Minibinder edits against a macro domain-containing protein

A tryptophan on one of the target's strands was the most distinctive residue of this site, which also held other aromatic residues, two glutamates and a proline-containing loop. The target was a macro domain-containing protein, and the binder was a 68-residue minibinder. All structures and binding outcomes were computed, not measured.

Target sequence: MIKIIEGNIVDAQTDYIIHQVNCQGEMNTGVAKALRDYDEGIYIHYRNVCKLREFNPELLLGTYDEYFIRRKNQEILSLFAQDKYGYDGKQYTDVKAFREGLNFIRQQIPVYWFDADNRPHKTTIALPYKIGCGRGGADWEVVYKIIEEELSSFEVELWKLEEQNV

Starting binder: MSEVHDVIRDRILRTLDRGGAVQISTLPDEPDTVTVKFFSADGSVTRLPVREPLSAEELRELRRIARR

Backbone model:
């Protein structure tokens, strides 16, 4: 079940936050910048992965980096679904890589986890509303369908900033 | 308690002692395999799929020790 939540995704209390990153080692705008500003470790870990893979989209696209924020008890998943970035209206989101990356994430995270009392908790995931569709230029209807198909087993939240001020 | 249980317990305890966290779960494509995720204090995440059988009692104890 997918819910739309109004607010800043940094405030999500989900088990996971998934956001999109480029292969160029930059988190300077949008959701990526907001997450980096919250915890620089997100950026440092992501950049080290880029460096290890020589910033090569053939080695990065369709994969993700995983970083744990201990104080939130939350994992940040940085999804490599674009090589480069720009402000010229071109599509930078690689939709095939986006689907492959979400499929890979689906295979690597639990549908539920067990607490100390052996009680199950269904996994919760937050993504930015219209992920990959702003400067990334992808079609939201296409991206939304991929999210629904790949993440249907989880409780999904799409976080949307209030439109009245922007 | 099995040798597999004792090894996993000791690693859980070391991870927690070093300020990390631990999660025990089952991945969707491997419902019969328990996976232990170890979260280090520096934000790194590693996974241990447990291929040997663990009893329900052993799993309850590991989850209790992991405290997540």
């Amino acid at each position: 079940m997918i819910k739309i939540i109004e607010g800043n995704i940094v405030d999500a209390q989900t088990d996971y936050i998934i956001h999109q990153v480029n292969c160029q080692g930059e988190m300077n705008t949008g959701v990526a910048k907001a997450l980096r500003d919250y915890d620089e470790g997100i950026y440092i870990h992501y950049r080290n992965v880029c460096k290890l893979r020589e910033f090569n989209p053939e080695l990065l696209l369709g994969t993700y980096d995983e970083y744990f924020i201990r104080r939130k008890n939350q994992e940040i998943l940085s999804l490599f679904a674009q090589d480069k970035y720009g402000y010229d209206g071109k599509q930078y989101t690689d939709v095939k890589a986006f689907r492959e990356g979400l499929n890979f994430i689906r295979q690597q995270i639990p549908v539920y986890w067990f607490d100390a009392d052996n009680r199950p908790h269904k996994t919760t995931i937050a993504l930015p509303y219209k992920i990959g569709c702003g400067r990334g230029g992808a079609d939201w209807e296409v991206v939304y369908k991929i999210i629904e198909e790949e993440l249907s087993s989880f409780e999904v939240e799409l976080w949307k900033l209030e439109e009245q001020n922007v | 308690m099995s040798e597999v249980h004792d090894v996993i317990r000791d690693r859980i305890l070391r991870t927690l002692d070093r300020g990390g966290a631990v999660q025990i779960s089952t991945l969707p494509d491997e419902p019969d395999t328990v996976t232990v995720k170890f979260f280090s204090a520096d934000g790194s995440v590693t996974r241990l799929p447990v291929r040997e059988p663990l009893s329900a009692e052993e799993l309850r104890e590991l989850r209790r020790i992991a405290r997540r």

Each mutant was built on, and compared with, the parent sequence, meaning the best design up to that point. All edits were in the binder.

Mutant 1. Scoring K37R with R63A suggested much poorer binding. In the parent, K37 on strand 2 hydrogen-bonded to target Y16 and formed salt bridges with E66 and E75, while R63 on helix 2 lay against target F114 and hydrogen-bonded to N118. The mutant could not be placed reliably on the target, and neither edit could be singled out.

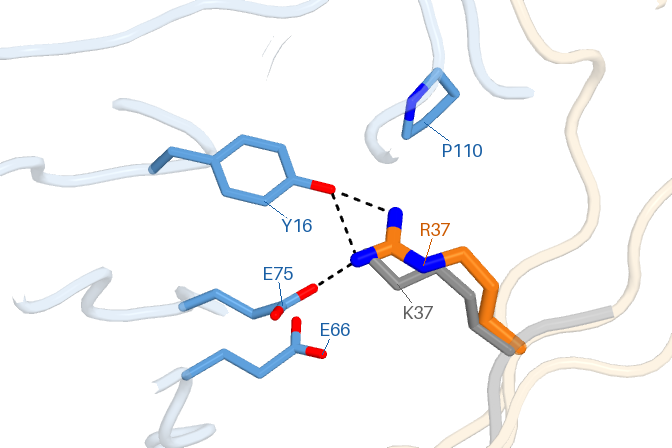
K37R near target Y16, E66, E75 and P110, with the old side chain in gray, the new one in orange and target residues in blue. The close-ups each come from a single predicted structure, whose polar contacts are dashed; only those that persist from model to model count as bonds in the text.

Mutant 2. The sequence containing S25V was predicted to bind more tightly. On strand 1, serine had touched target P110 and W113, whereas valine touched only P110. Binder A21 also lost target R70, and binder Q23 lost W113. A nonpolar side chain may have suited the proline ring well enough to outweigh these losses. S25V was carried forward.

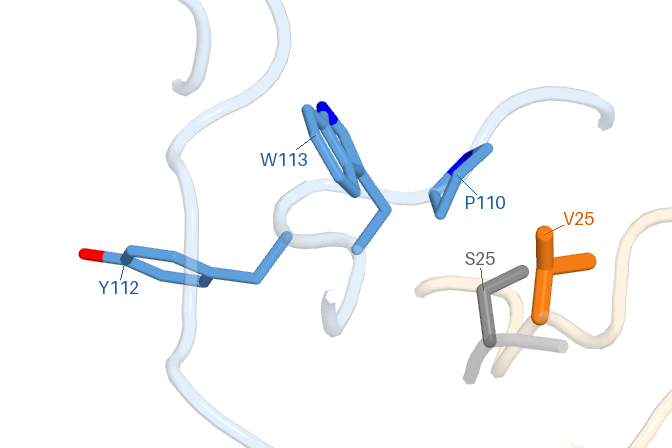
S25V with target P110, Y112 and W113.

Mutant 3. The modeled complex suggested that F38Y loosened binding. Neither residue at this strand 2 position made lasting contact with the target, so the contacts did not explain the decline. The edit was dropped.

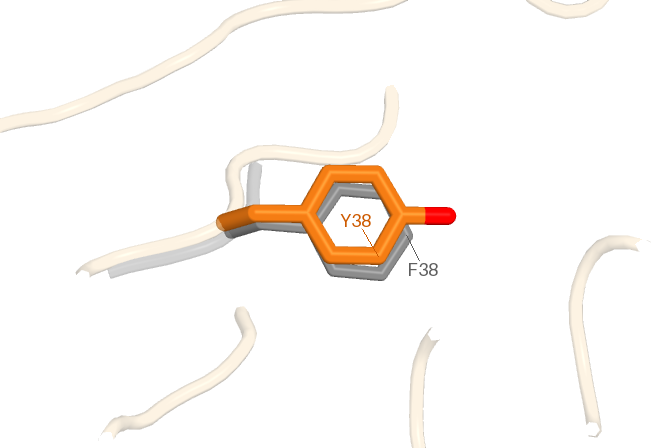
F38Y, with no target residue near enough to draw.

Mutant 4. The binder with F39Y was expected to bind more avidly than the parent. Tyrosine kept this strand 2 position's packing against target F68 and E75 and added a hydrogen bond to E75, a natural partner for a hydroxyl. Binder R68 also came to rest against target N73 and bonded to its backbone. Either addition may have helped, and F39Y was kept.

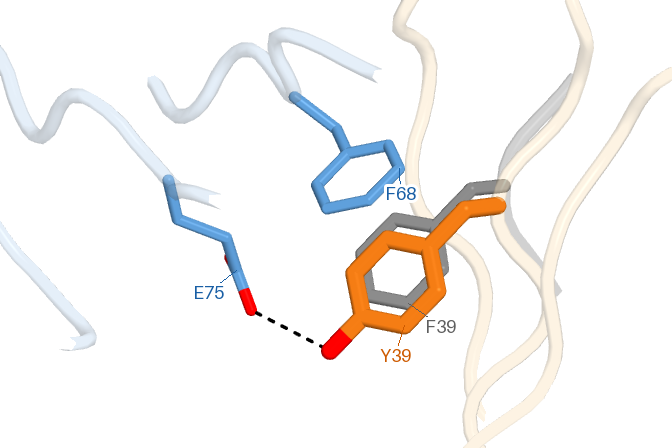
F39Y with target F68 and E75.

Mutant 5. For the V22A and T33V variant, predicted affinity improved. Neither position, on strand 1 and in a loop respectively, contacted the target consistently before or after. Elsewhere, binder P28 and D29 gained packing against target Q107, while binder A21 lost target F68. The benefit was probably indirect and could not be assigned to one edit. Both entered the parent sequence.

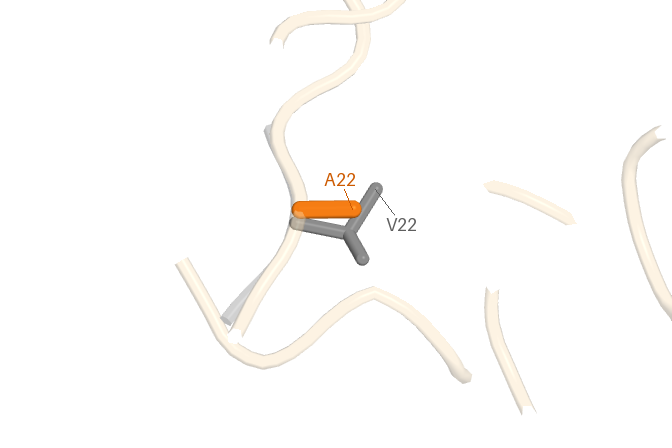
V22A, with no target residue close enough to show.

Mutant 6. Scoring D29E with K37M suggested much poorer binding. In the parent, loop residue D29 packed against target Q107, shared a backbone hydrogen bond with it and bonded to Q108. Binder K37 held target Y16 and E75. Neither replacement kept a stable contact, the binder shifted, and its R60 and R63 lost their packing on target N118 and F114, respectively. Methionine could not supply lysine's charge, but the longer acid at 29 may also have mattered. The pair was discarded.

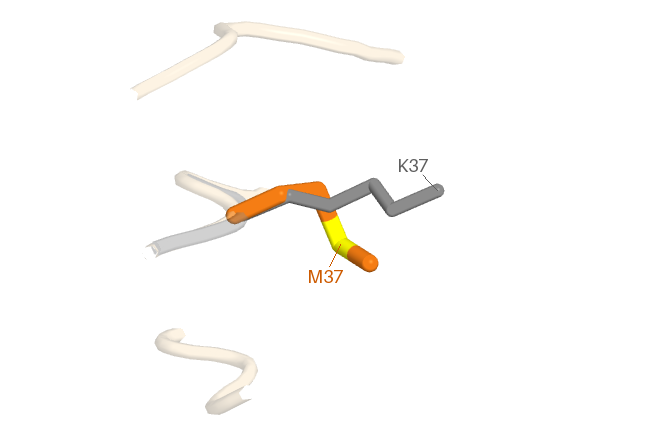
K37M, with the old binder laid onto the new pose and no target residue near enough to draw.

Mutant 7. The sequence containing R47L was predicted to bind far more loosely. On strand 3, arginine had formed a salt bridge with target E66 and a hydrogen bond to the Q108 backbone. Leucine only grazed Q108. Binder K37 picked up a salt bridge to E66 and A21 regained target F68, without making up the loss. Position 47 apparently needed a long, positively charged hydrogen-bond donor, and arginine stayed.

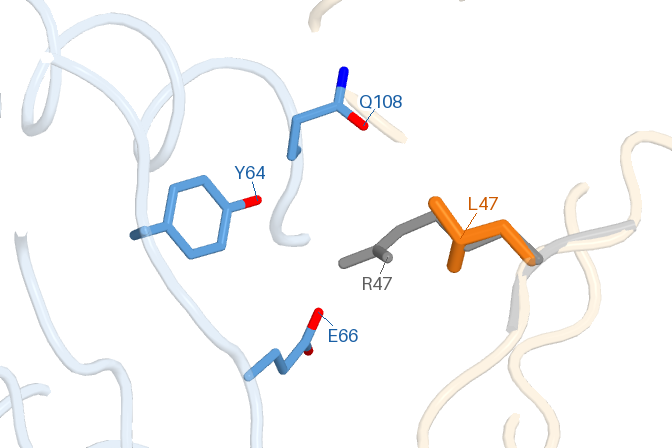
R47L with target Y64, E66 and Q108.

Mutant 8. The modeled complex suggested that P28L with R63L loosened binding greatly. Loop position 28 traded packing against target Q107 for R106. Leucine at 63 merely brushed target F114, D115, A116 and N118, without arginine's hydrogen bond, and binder R60 lost N118 too. A weakened helix contact and a more flexible loop were both plausible causes. Neither edit was kept.

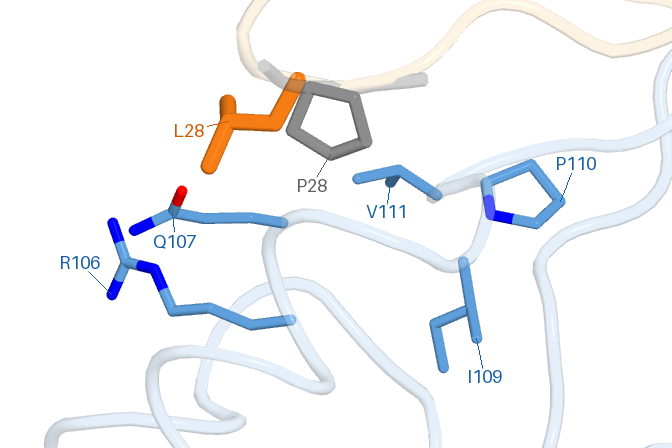
P28L with target R106, Q107, I109, P110 and V111.

Mutant 9. The binder with R68H was expected to bind about as avidly as the parent. The C-terminal arginine had bonded to the target's D15 and N73 backbones and the N73 side chain, packed against F68 and N73, and formed a salt bridge with E75. Histidine kept a hydrogen bond to N73 and leaned on W113, while binder A21 regained target F68. Either these gains compensated or arginine's network was worth little. The parent was unchanged.

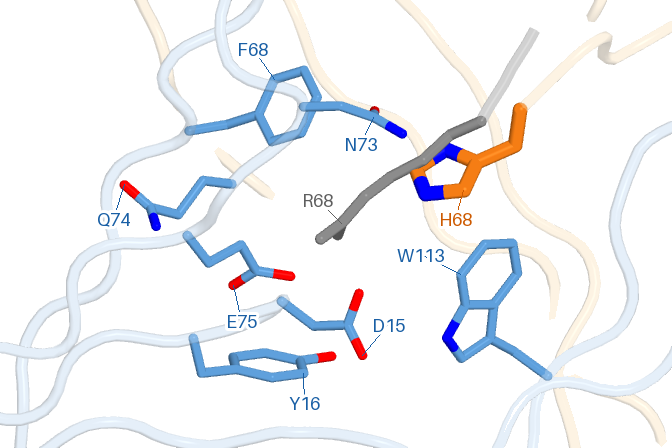
R68H with target D15, Y16, F68, N73, Q74, E75 and W113.

Mutant 10. For the Y39F variant, predicted affinity held roughly steady. Phenylalanine still packed against target F68 and E75 but lacked the hydrogen bond. Binder R68 gained packing on E75 and lost its bond to the N73 backbone. The hydroxyl thus seemed dispensable in this background, although adding it had helped in mutant 4. Y39 was retained.

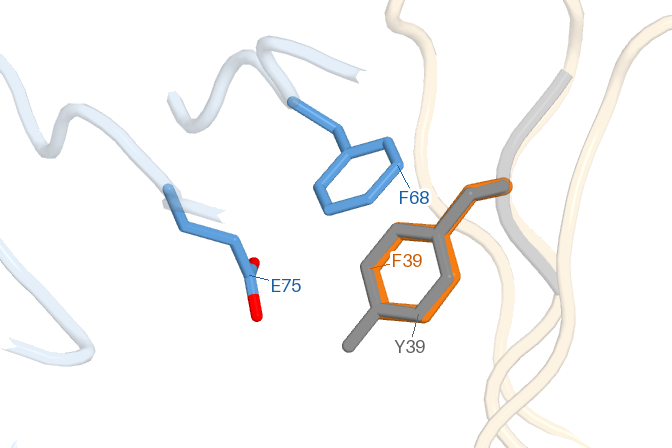
Y39F with target F68 and E75.

Mutant 11. Scoring P28Q with Y39W suggested far poorer binding. Glutamine gave up target Q107 for a hydrogen bond to the R106 backbone and packing against V111. Tryptophan preserved tyrosine's contacts with target F68 and E75. Binder A21 regained F68, but binder L27 lost target Q108, and binder R68 lost its D15 bond and E75 salt bridge. As in mutant 8, removing the proline may have unsettled the loop, though tryptophan's bulk could also have been responsible. Both edits were dropped.

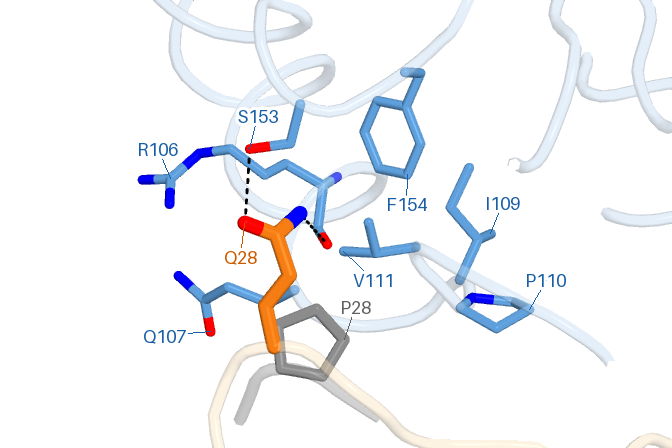
P28Q with target R106, Q107, I109, P110, V111, S153 and F154.

Mutant 12. The sequence containing R68Y was predicted to bind about as tightly as the parent. Tyrosine packed against target F68, N73 and W113 and bonded to the N73 backbone, but lacked arginine's links to D15 and E75. Binder A21 again touched target F68. Together with histidine, this suggested that the terminus did not need a positive charge. The edit was not adopted.

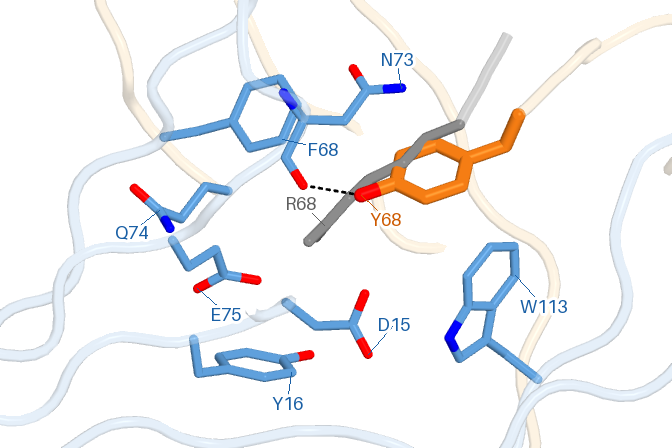
R68Y with target D15, Y16, F68, N73, Q74, E75 and W113.

Mutant 13. The modeled complex suggested that R63K loosened binding. Lysine still lay against target F114 but made no hydrogen bond to N118, and binder R60 also lost N118. Since the charge was preserved, arginine's reach and broad hydrogen-bonding tip were probably what counted. Arginine was kept.

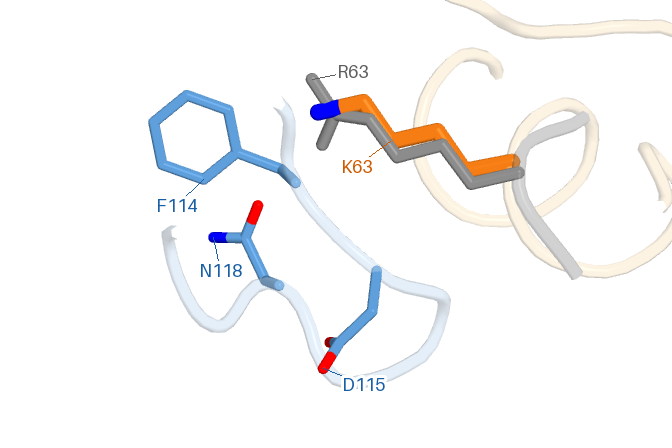
R63K with target F114, D115 and N118.

Mutant 14. The binder with V45R was expected to bind far less avidly than the parent. Valine on strand 3 had packed against target E66, and the mutant yielded no dependable binding mode. Although an acid lay nearby, arginine may have been too large for this spot, or a poor substitute for a strand-favoring branched residue. The edit was discarded.

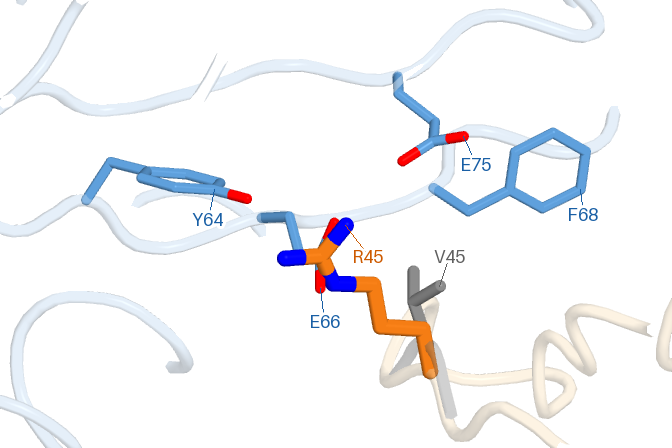
V45R laid onto the earlier design's pose, with target Y64, E66, F68 and E75.

Mutant 15. For the L27D and V45S variant, predicted affinity declined sharply. Loop residue L27 had nestled against target Q108, I109 and P110, and binder V45 against target E66. With both made polar, the model found no convincing placement. Lost nonpolar packing was a likely reason, though the two effects could not be separated. The parent stood.

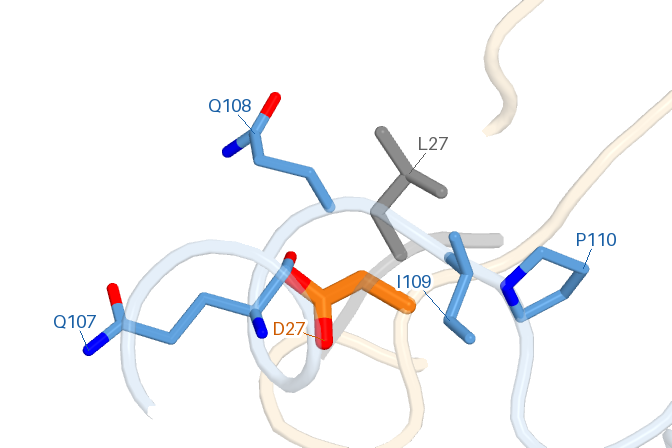
L27D laid onto the earlier design's pose, with target Q107, Q108, I109 and P110.

Mutant 16. Scoring K37I with R47K suggested poorer binding. Isoleucine lost the contacts with target Y16 and E75, and binder R60 lost target N118, while binder A21 regained F68. Lysine at 47 reproduced both the salt bridge to target E66 and the bond to the Q108 backbone. This pointed toward K37I as the costlier edit, although neither was tested alone. The pair was not kept.

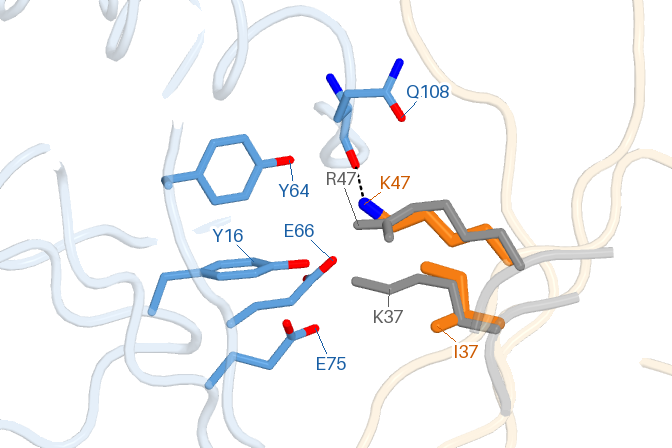
R47K and K37I with target Y16, Y64, E66, E75 and Q108.

The best design overall was mutant 5, carrying V22A, S25V, T33V and F39Y. Its interface was modeled with confidence, and it was predicted to bind far better than the starting binder.

Final binder: MSEVHDVIRDRILRTLDRGGAAQIVTLPDEPDVVTVKFYSADGSVTRLPVREPLSAEELRELRRIARR

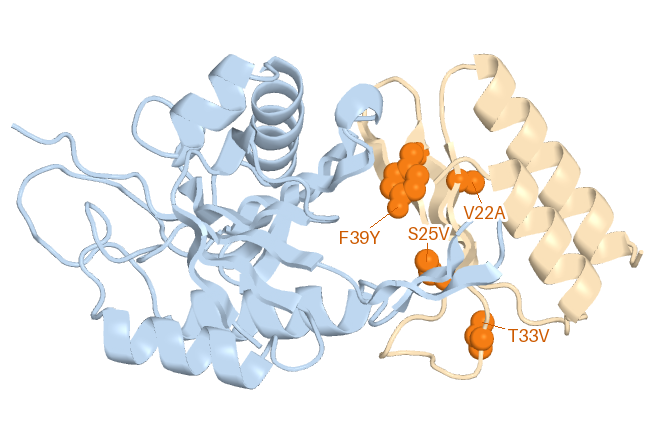
The whole final complex, with the target in pale blue, the binder in pale orange and side chains that differ from the start as orange spheres.

The predictions favored positive charges facing the target's glutamates: arginine at binder 47 for E66 and the Q108 backbone, and lysine at 37 for E75 and Y16. Lysine at 47 kept the same contacts, while K37 was only ever replaced alongside another edit. Around these charges, they favored valine at binder 25 against target P110, a compact valine at 45 against target E66, and tyrosine or phenylalanine at 39 against target F68 and E75. Binder G43 also paired its backbone with that of target F68.

Against the target's Q107 to P110 stretch, the predictions favored keeping binder L27, P28 and D29, though that evidence came only from double edits. Target F114 and N118 were best served by arginine at binder 63, whereas binder 68 accepted arginine, histidine or tyrosine. The changes to avoid were removing the charge at 47 and probably 37, putting a long charged residue at 45, making 27 and 45 polar together, swapping arginine for lysine at 63, and introducing tyrosine at 38.